User: The target is a DUF2442 domain-containing protein from Eubacteriales.

Target sequence: MYIIDGIAYASQKMQETFVTAVKPLDDMMMIVTFGSGEKRLYDASQLLDFPAFQPLKDETVFMNAKVEYGVVTWADGEIDIAPETMYENSYEYQ

Starting minibinder: SLLDFFKQKIAPYGASKGVSLKKISKFLELALSYVRFDEKKVILSDKKYSELIRRSNKLGISDEDIDNLMDAFIQTFVENIDKLINKYFNQ

The predicted pose of the binder on its target:
């Protein structure tokens, strides 16, 4: 972004991948609905390779997934994952 | 709320840049406190932007991420100006 005479301007266009619904399943699988209406199957067990996602080992924490402002969250918003990351690492689901 | 509107549009993008949802929310609160809206323009002086950067850095948000989030903020306002005026500024 840049400022000319006290007016702020955007220099780049942002992308808009977002989530509208999530349904956690057994074995850390999730059905994820995106803004397009597309549903995909996401394997959240791959997140356990990262320290920030270790609390998801607790099934109660994992199963209480929510969507906040288009983003999948756990633990009352303490843990979140980018919608684009979920989309790129998910499988087609009918 | 106006804050919820910006959160809805920007949180997915900010998360894609690796900024936590809580940091995005706090950044948007700061941005709304420093900017002024005038018709189709986002008013922000260089001085106020420098303060926004300083406070955002204290939240652990990099200069690069601040620049990206401000691009998203300005674009969100410009693309939604008519809707925002009707819902939040004329009422």
């Amino acid at each position: 972004m840049y400022i000319i005479d006290g007016i702020a301007y955007a220099s780049q266009k942002m992308q808009e991948t977002f989530v509208t619904a999530v349904k956690p399943l057994d074995d850390m699988m999730m059905i994820v609905t995106f803004g397009s209406g597309e549903k995909r199957l996401y394997d959240a067990s791959q997140l356990l390779d990262f320290p920030a996602f270790q609390p998801l080992k607790d099934e109660t924490v994992f199963m209480n997934a929510k969507v906040e402002y288009g983003v999948v969250t756990w633990a009352d918003g303490e843990i979140d994952i980018a919608p684009e990351t979920m989309y790129e690492n998910s499988y087609e689901y009918q | 709320s106006l804050l919820d509107f910006f959160k809805q549009k920007i949180a997915p993008y900010g998360a894609s840049k690796g900024v936590s949802l809580k940091k995005i929310s706090k950044f948007l609160e700061l941005a709304l406190s420093y900017v002024r809206f005038d018709e189709k323009k986002v008013i922000l002086s260089d001085k106020k932007y420098s303060e926004l950067i300083r406070r955002s850095n204290k939240l652990g948000i990099s200069d690069e991420d601040i620049d990206n989030l401000m691009d998203a903020f300005i674009q969100t306002f410009v693309e939604n100006i008519d809707k925002l005026i009707n819902k939040y500024f004329n009422q």

Nothing here is measured: the structures and outcomes all come from computational prediction.

The first design is D67T/A72V/I74T. Binder D67 hydrogen-bonds to the backbone of target M1, A72 rests on target M14, and I74 lies against target M1, A8, Y9 and A10. How does this alter recognition?

Reply: Predicted recognition worsens sharply, so the starting binder remains the baseline. No reliable binding pose emerges. Threonine may be too small and polar to replace I74, but the three edits cannot be separated.

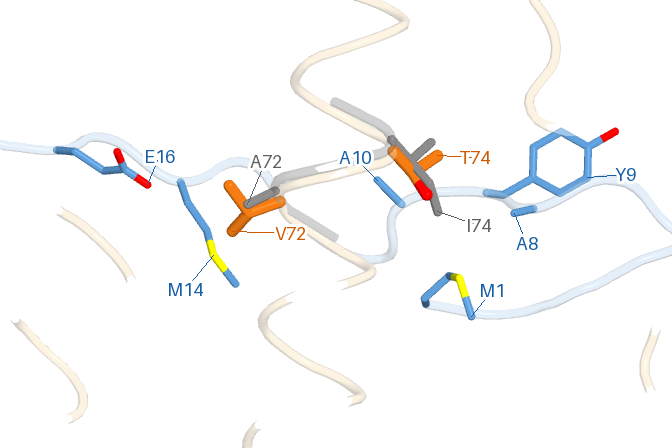
I74T and A72V near target M1, A8, A10 and M14, with old side chains gray, new ones orange and target residues blue. In every panel, a dashed line is a polar contact in that particular model; a bond that most other predictions lack is treated as absent in the text.

User: In S20R/Y49D/I53R, binder loop residue S20 grazes target D80, Y49 leans on target M1 and I3, and I53 has no steady contact. Does binding drop?

Reply: No, predicted binding climbs steeply, and this becomes the baseline. R20 forms a salt bridge with target D80 and hydrogen-bonds to its backbone. D49 keeps only the I3 contact, and R53 brushes M1. The new charge pair is the likeliest contributor, though it is not isolated.

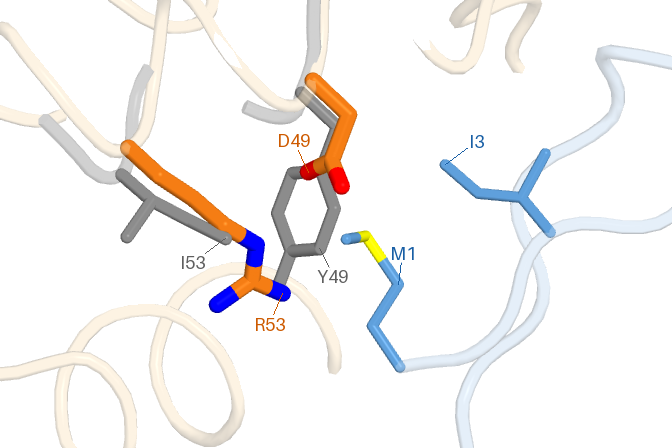
Y49D and I53R beside target M1 and I3.

User: Should I expect I10V/V42I/D65Q to boost binding? Binder strand residue V42 touches target A8 and pairs with its backbone, while I10 and D65 make no lasting contact.

Reply: Yes, a boost is predicted, and these edits are kept. I42 makes the same contacts as valine, and V10 and Q65 stay off the target, so the contacts don't explain the gain.

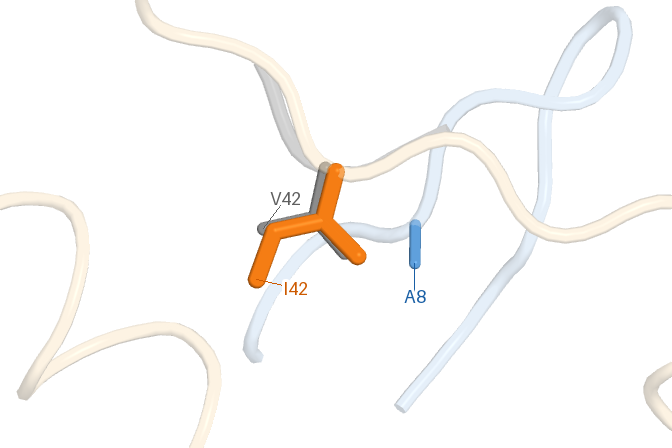
V42I beside target A8.

User: Binder R20 pairs with target D80, K22 touches target G77 and salt-bridges to E78, and T76 skims target M14. Does R20Q/K22L/T76I weaken binding?

Reply: Yes, greatly, in the prediction, so the baseline stands. I76 settles against target M14, but Q20 and L22 hardly reach their partners. Both salt bridges vanish, suggesting that this acidic stretch of the target favors positive side chains.

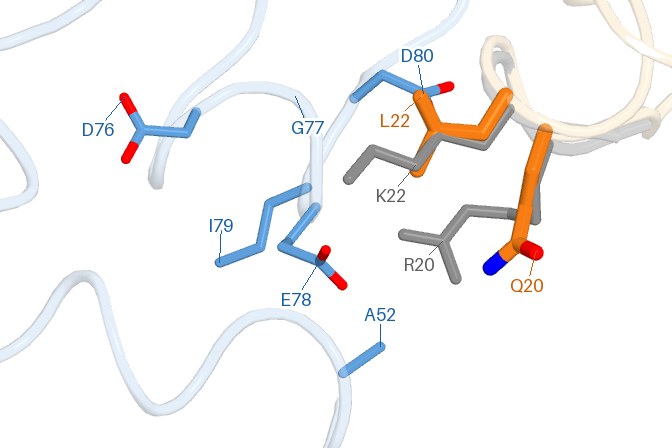
K22L and R20Q near target G77, E78 and D80.

User: Does S25M/K41R/V78Q/D82E reduce the binder's hold? Of these binder residues, only K41 has a steady partner, target I7.

Reply: No, the modelled hold becomes firmer, making this the baseline. M25 reaches target Y69, R41 stays on I7, and Q78 and E82 remain off the interface. Binder L21 also gains contact with target V71. Added nonpolar packing, including methionine against the tyrosine ring, may account for the improvement.

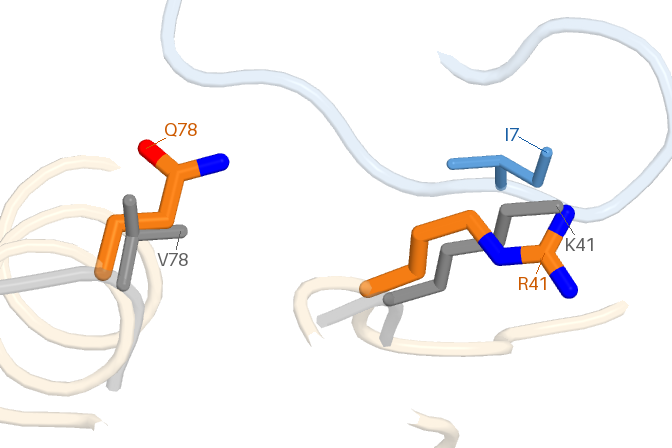
K41R and V78Q, with target I7.

User: Binder K7 and Q8 rest on target Y69, and K9 grazes target M14. Binder D71 touches target A10 and S11 and hydrogen-bonds to the backbone of M1, S11 and Q12. Does K7R/Q8A/K9Q/D71H hold on more tightly?

Reply: Seemingly not; its predicted grip loosens greatly, and the edits are dropped. R7 stays on target Y69, A8 nearly lets go, and Q9 gains a hydrogen bond with target K13. H71 loses all steady contact, probably because histidine cannot reproduce a carboxylate's bonds to several backbone groups.

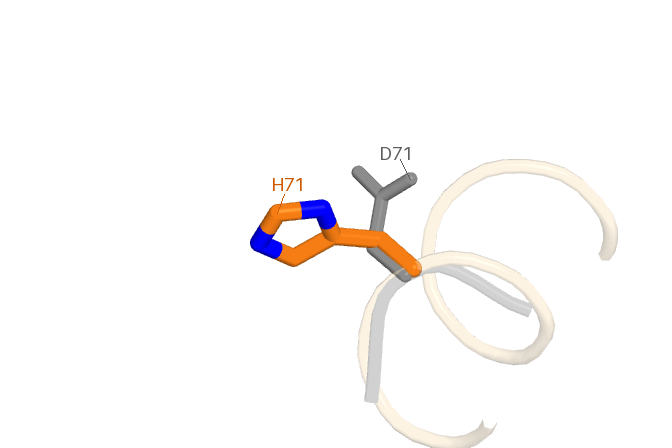
D71H, with the old binder laid onto the new pose and no target residue close enough to draw.

User: Binder A15 sits on target A82, and I42 pairs with target A8. Binder Q75 touches target A10 and K13 and hydrogen-bonds to the backbone of Q12 and M14. How does A15R/I42V/Q75N change recognition?

Reply: Predicted recognition worsens, leaving the baseline in place. R15 gains a salt bridge with target D80 and touches V71 and I81 through P83, while V42 keeps the pairing. The shorter N75 retains only the Q12 bond, a loss that may outweigh the new contacts.

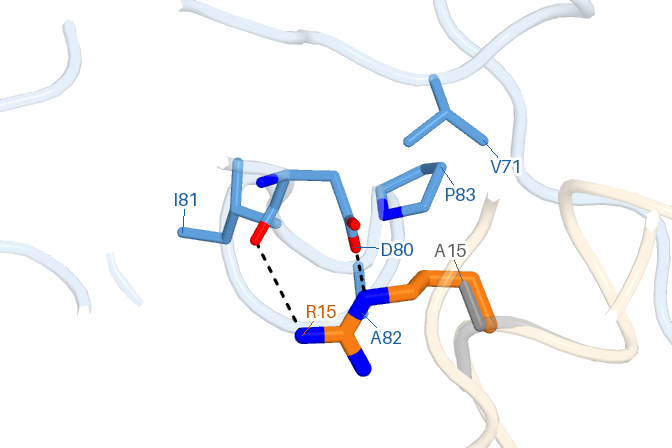
A15R among target V71, D80, I81, A82 and P83.

User: Now take N68Y/D71R/Q75E. Binder N68 brushes target Q12, while D71 and Q75 bond to the target backbone at M1, S11, Q12 and M14. Does binding drop?

Reply: Yes, predicted binding drops steeply, so the baseline stays. The pose shifts: Y68 has no steady partner, R71 lies on target Y9, and E75 only touches M14. Binder I42 also loses its pairing with target A8. Without the hydrogen bonds from 71 and 75, the binder plausibly loses its alignment.

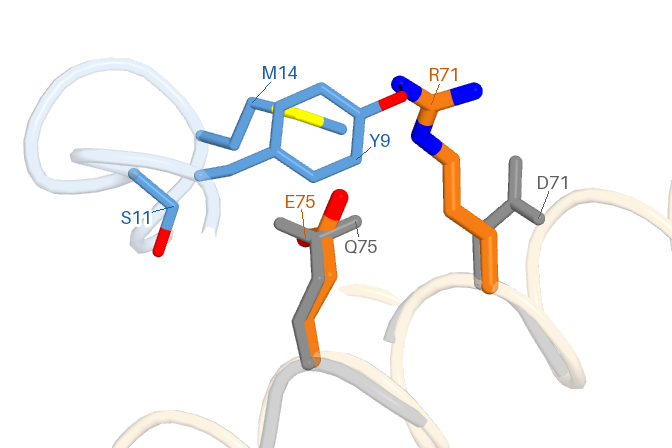
D71R and Q75E near target Y9, S11 and M14, with the old binder laid onto the new pose.

User: Should I expect a boost from D46P/D49Y/Q65N/Q75P? Binder D46 grazes target I3, D49 rests on it, Q65 has no partner, and Q75 grips the target's A10–M14 loop.

Reply: No, expect a decline, and the baseline is unchanged. P46 meets target I3, Y49 covers M1 and I3, and N65 makes no contact. P75, however, only skims A10. Proline cannot supply glutamine's hydrogen bonds and may also distort the helix.

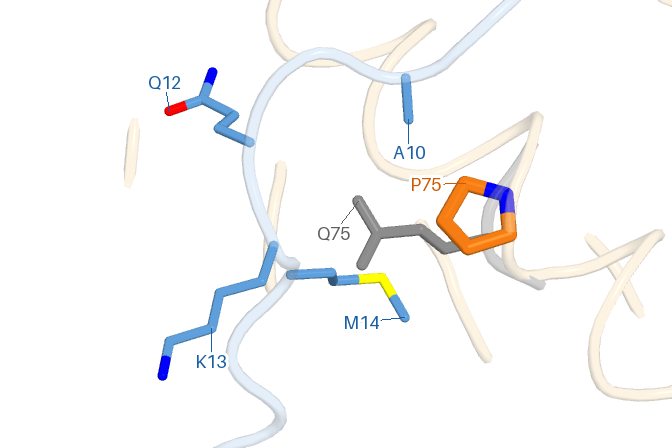
Q75P beside target A10, Q12, K13 and M14.

User: Does K7L/I42M/L44Y/A72E weaken binding? Binder K7 touches target Y69, I42 pairs with target A8, and A72 sits on target M14. Binder L44 covers target M1 and I3 and pairs with the G6 backbone.

Reply: Yes, the predicted loss is large, and none of these carries forward. The old contacts at all four positions persist, and Y44 adds target A8. But E72 brings negative charge close to target E16, so repulsion or crowding could be responsible.

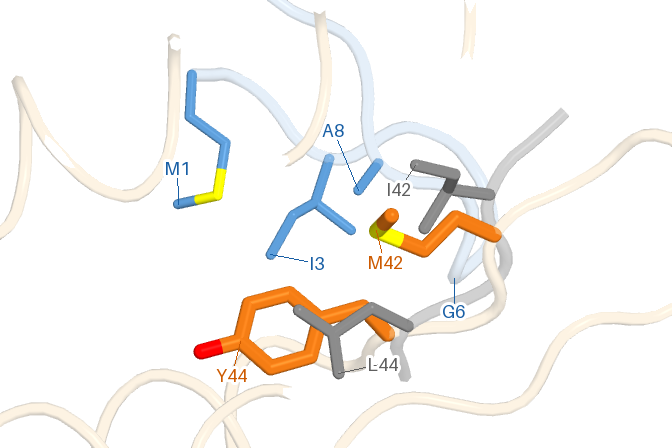
L44Y and I42M against target M1, I3, G6 and A8.

User: Binder M25 lies on target Y69, N68 grazes target Q12, and A72 meets target M14. Does M25T/N68R/A72M reduce the hold?

Reply: Yes, the computed hold is much reduced, so the baseline remains. R68 hydrogen-bonds to target S11 and touches Q12, and M72 stays on M14. However, T25 leaves Y69, and binder D71 loses its Q12 bond. Lost packing at 25 and extra bulk around 71 may both contribute.

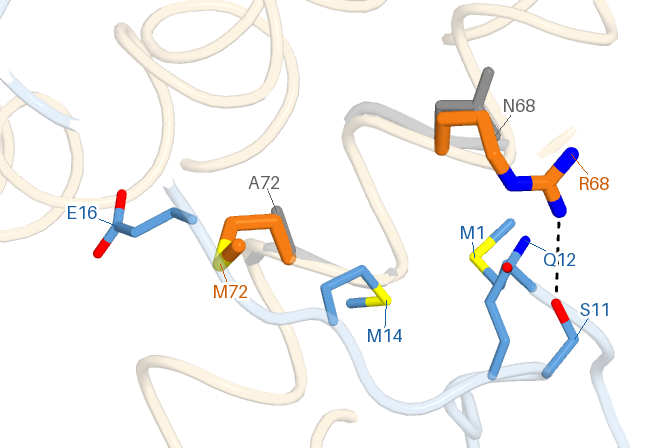
N68R and A72M near target S11, Q12, M14 and E16.

User: Does L32F/D46K/N80Y/K87A hold on more tightly? Binder D46 just brushes target I3, and the other three have no steady contact.

Reply: Seemingly yes; the predicted grip tightens, and this becomes the baseline. None of the new residues steadily touches the target, and binder D4 loses a hydrogen bond to target Y69. The interface offers no clear explanation.

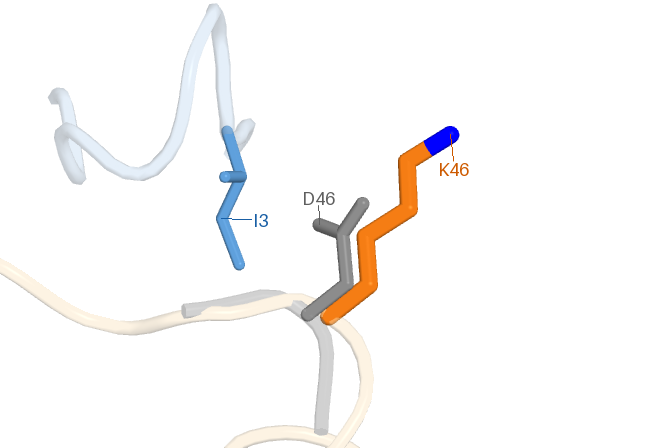
D46K near target I3.

User: Binder Q8 touches target Y69, P12 nestles against target F18, G70 and P83, R20 pairs with target D80, and I42 with target A8. What does Q8D/P12V/R20S/I42L do to recognition?

Reply: Predicted recognition is far worse, so the baseline holds. The binder finds no dependable pose, leaving no contacts to compare. Serine cannot form the D80 salt bridge, and valine may fit proline's niche poorly, but the cause is uncertain.

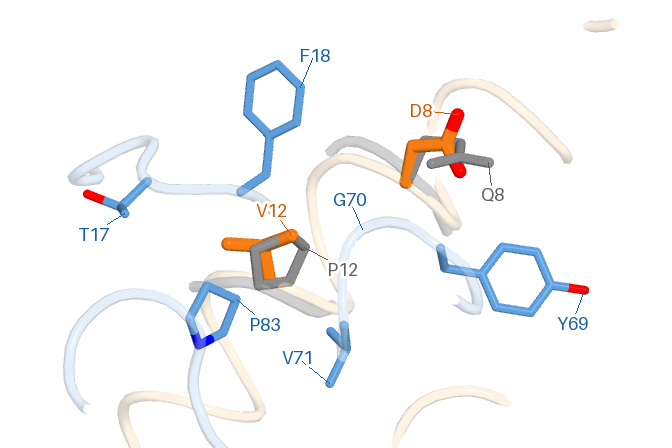
P12V and Q8D near target F18, Y69, G70 and P83.

User: In K7Y/Q8L/K17V/R20K, binder K7 and Q8 lie on target Y69, K17 has no partner, and R20 bonds to both the side chain and backbone of target D80. Does binding drop?

Reply: Yes, it drops in the prediction, and the baseline is retained. Y7 and L8 still touch target Y69, and V17 stays clear, but K20 scarcely reaches D80. Positive charge alone seems insufficient; arginine's longer reach and multiple hydrogen-bond donors probably matter.

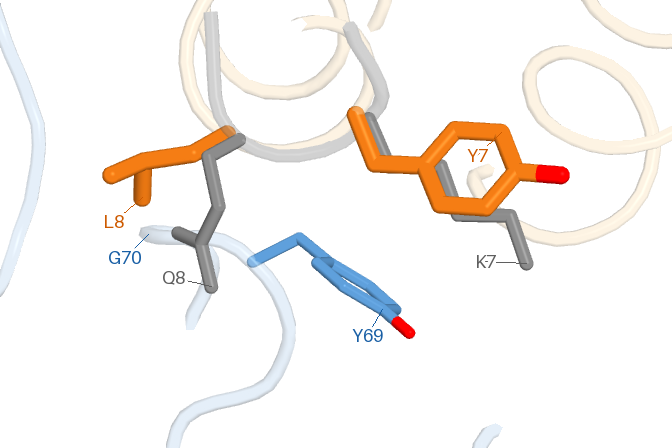
Q8L and K7Y beside target Y69 and G70.

User: Should I expect D4I/P12K/R20Q to boost binding? Binder D4 grazes target Y69, P12 contacts target F18, G70 and P83, and R20 holds target D80.

Reply: No, expect a large decline, so these edits are set aside. I4 has no steady contact, K12 trades target P83 for Y69, and Q20 only brushes D80. The salt bridge is lost again, and lysine probably suits the nonpolar niche less well than compact proline.

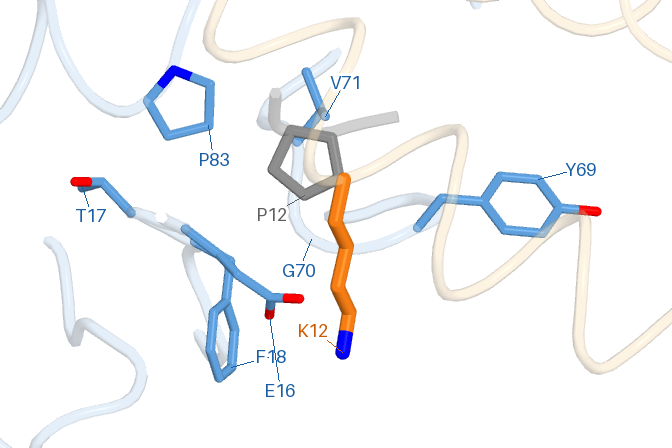
P12K among target F18, Y69, G70 and P83.

User: Binder S16 skims target A82 and E84, I42 pairs with target A8, D71 bonds to target M1, S11 and Q12, and A72 rests on target M14. Does S16D/I42T/D71E/A72G weaken binding?

Reply: Yes, predicted binding weakens, and the baseline stays. T42 and E71 preserve the backbone bonds, and D16 adds one to target E84, though it also puts like charges together. G72 nearly loses M14, and binder P12 slips off target G70 and P83. Repulsion and thinner packing are plausible causes.

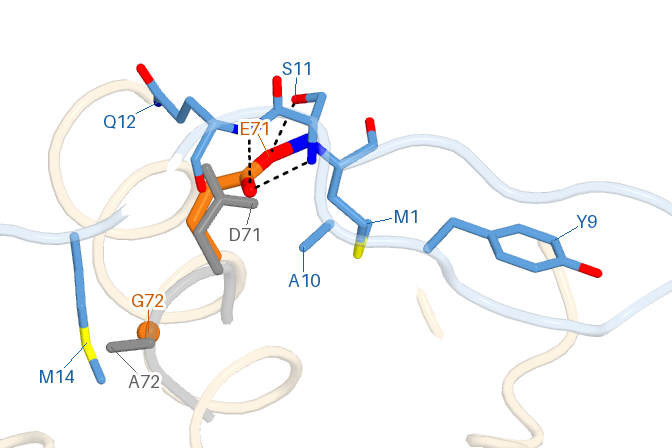
D71E and A72G near target M1, S11, Q12 and M14.

User: Which design comes out best, and what does this target want?

Reply: The best is the baseline carrying S20R/Y49D/I53R, I10V/V42I/D65Q, S25M/K41R/V78Q/D82E and L32F/D46K/N80Y/K87A. It is predicted to bind far better than the start, with a confidently modelled interface.

Its sequence: SLLDFFKQKVAPYGASKGVRLKKIMKFLELAFSYVRFDEKRIILSKKKDSELRRRSNKLGISDEQIDNLMDAFIQTFQEYIEKLINAYFNQ

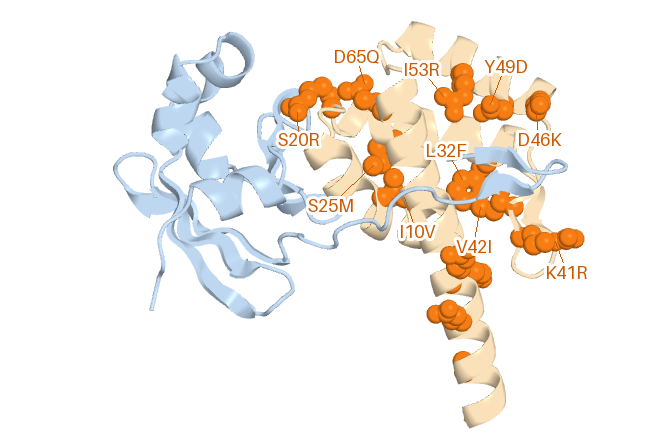
The final complex, with the target pale blue, the binder pale orange and side chains that differ from the start as orange spheres.

Because edits come in groups, each preference is an inference. The predictions favor arginine at binder position 20 and lysine at 22, facing target D80 and E78. They favor a carboxylate at 71 and glutamine at 75 for bonding to the target backbone at M1, S11, Q12 and M14. Binder positions 42 and 44 pair with target A8 and G6 through the backbone, a pairing that survives several side-chain changes.

For packing, they favor binder P12 against target F18 and P83, M25 on Y69, I74 over M1 and A8–A10, and a small alanine at 72 against M14. They disfavor replacing R20, even with lysine, putting histidine or arginine at 71, shortening Q75, and adding acidic side chains beside target E16 or E84.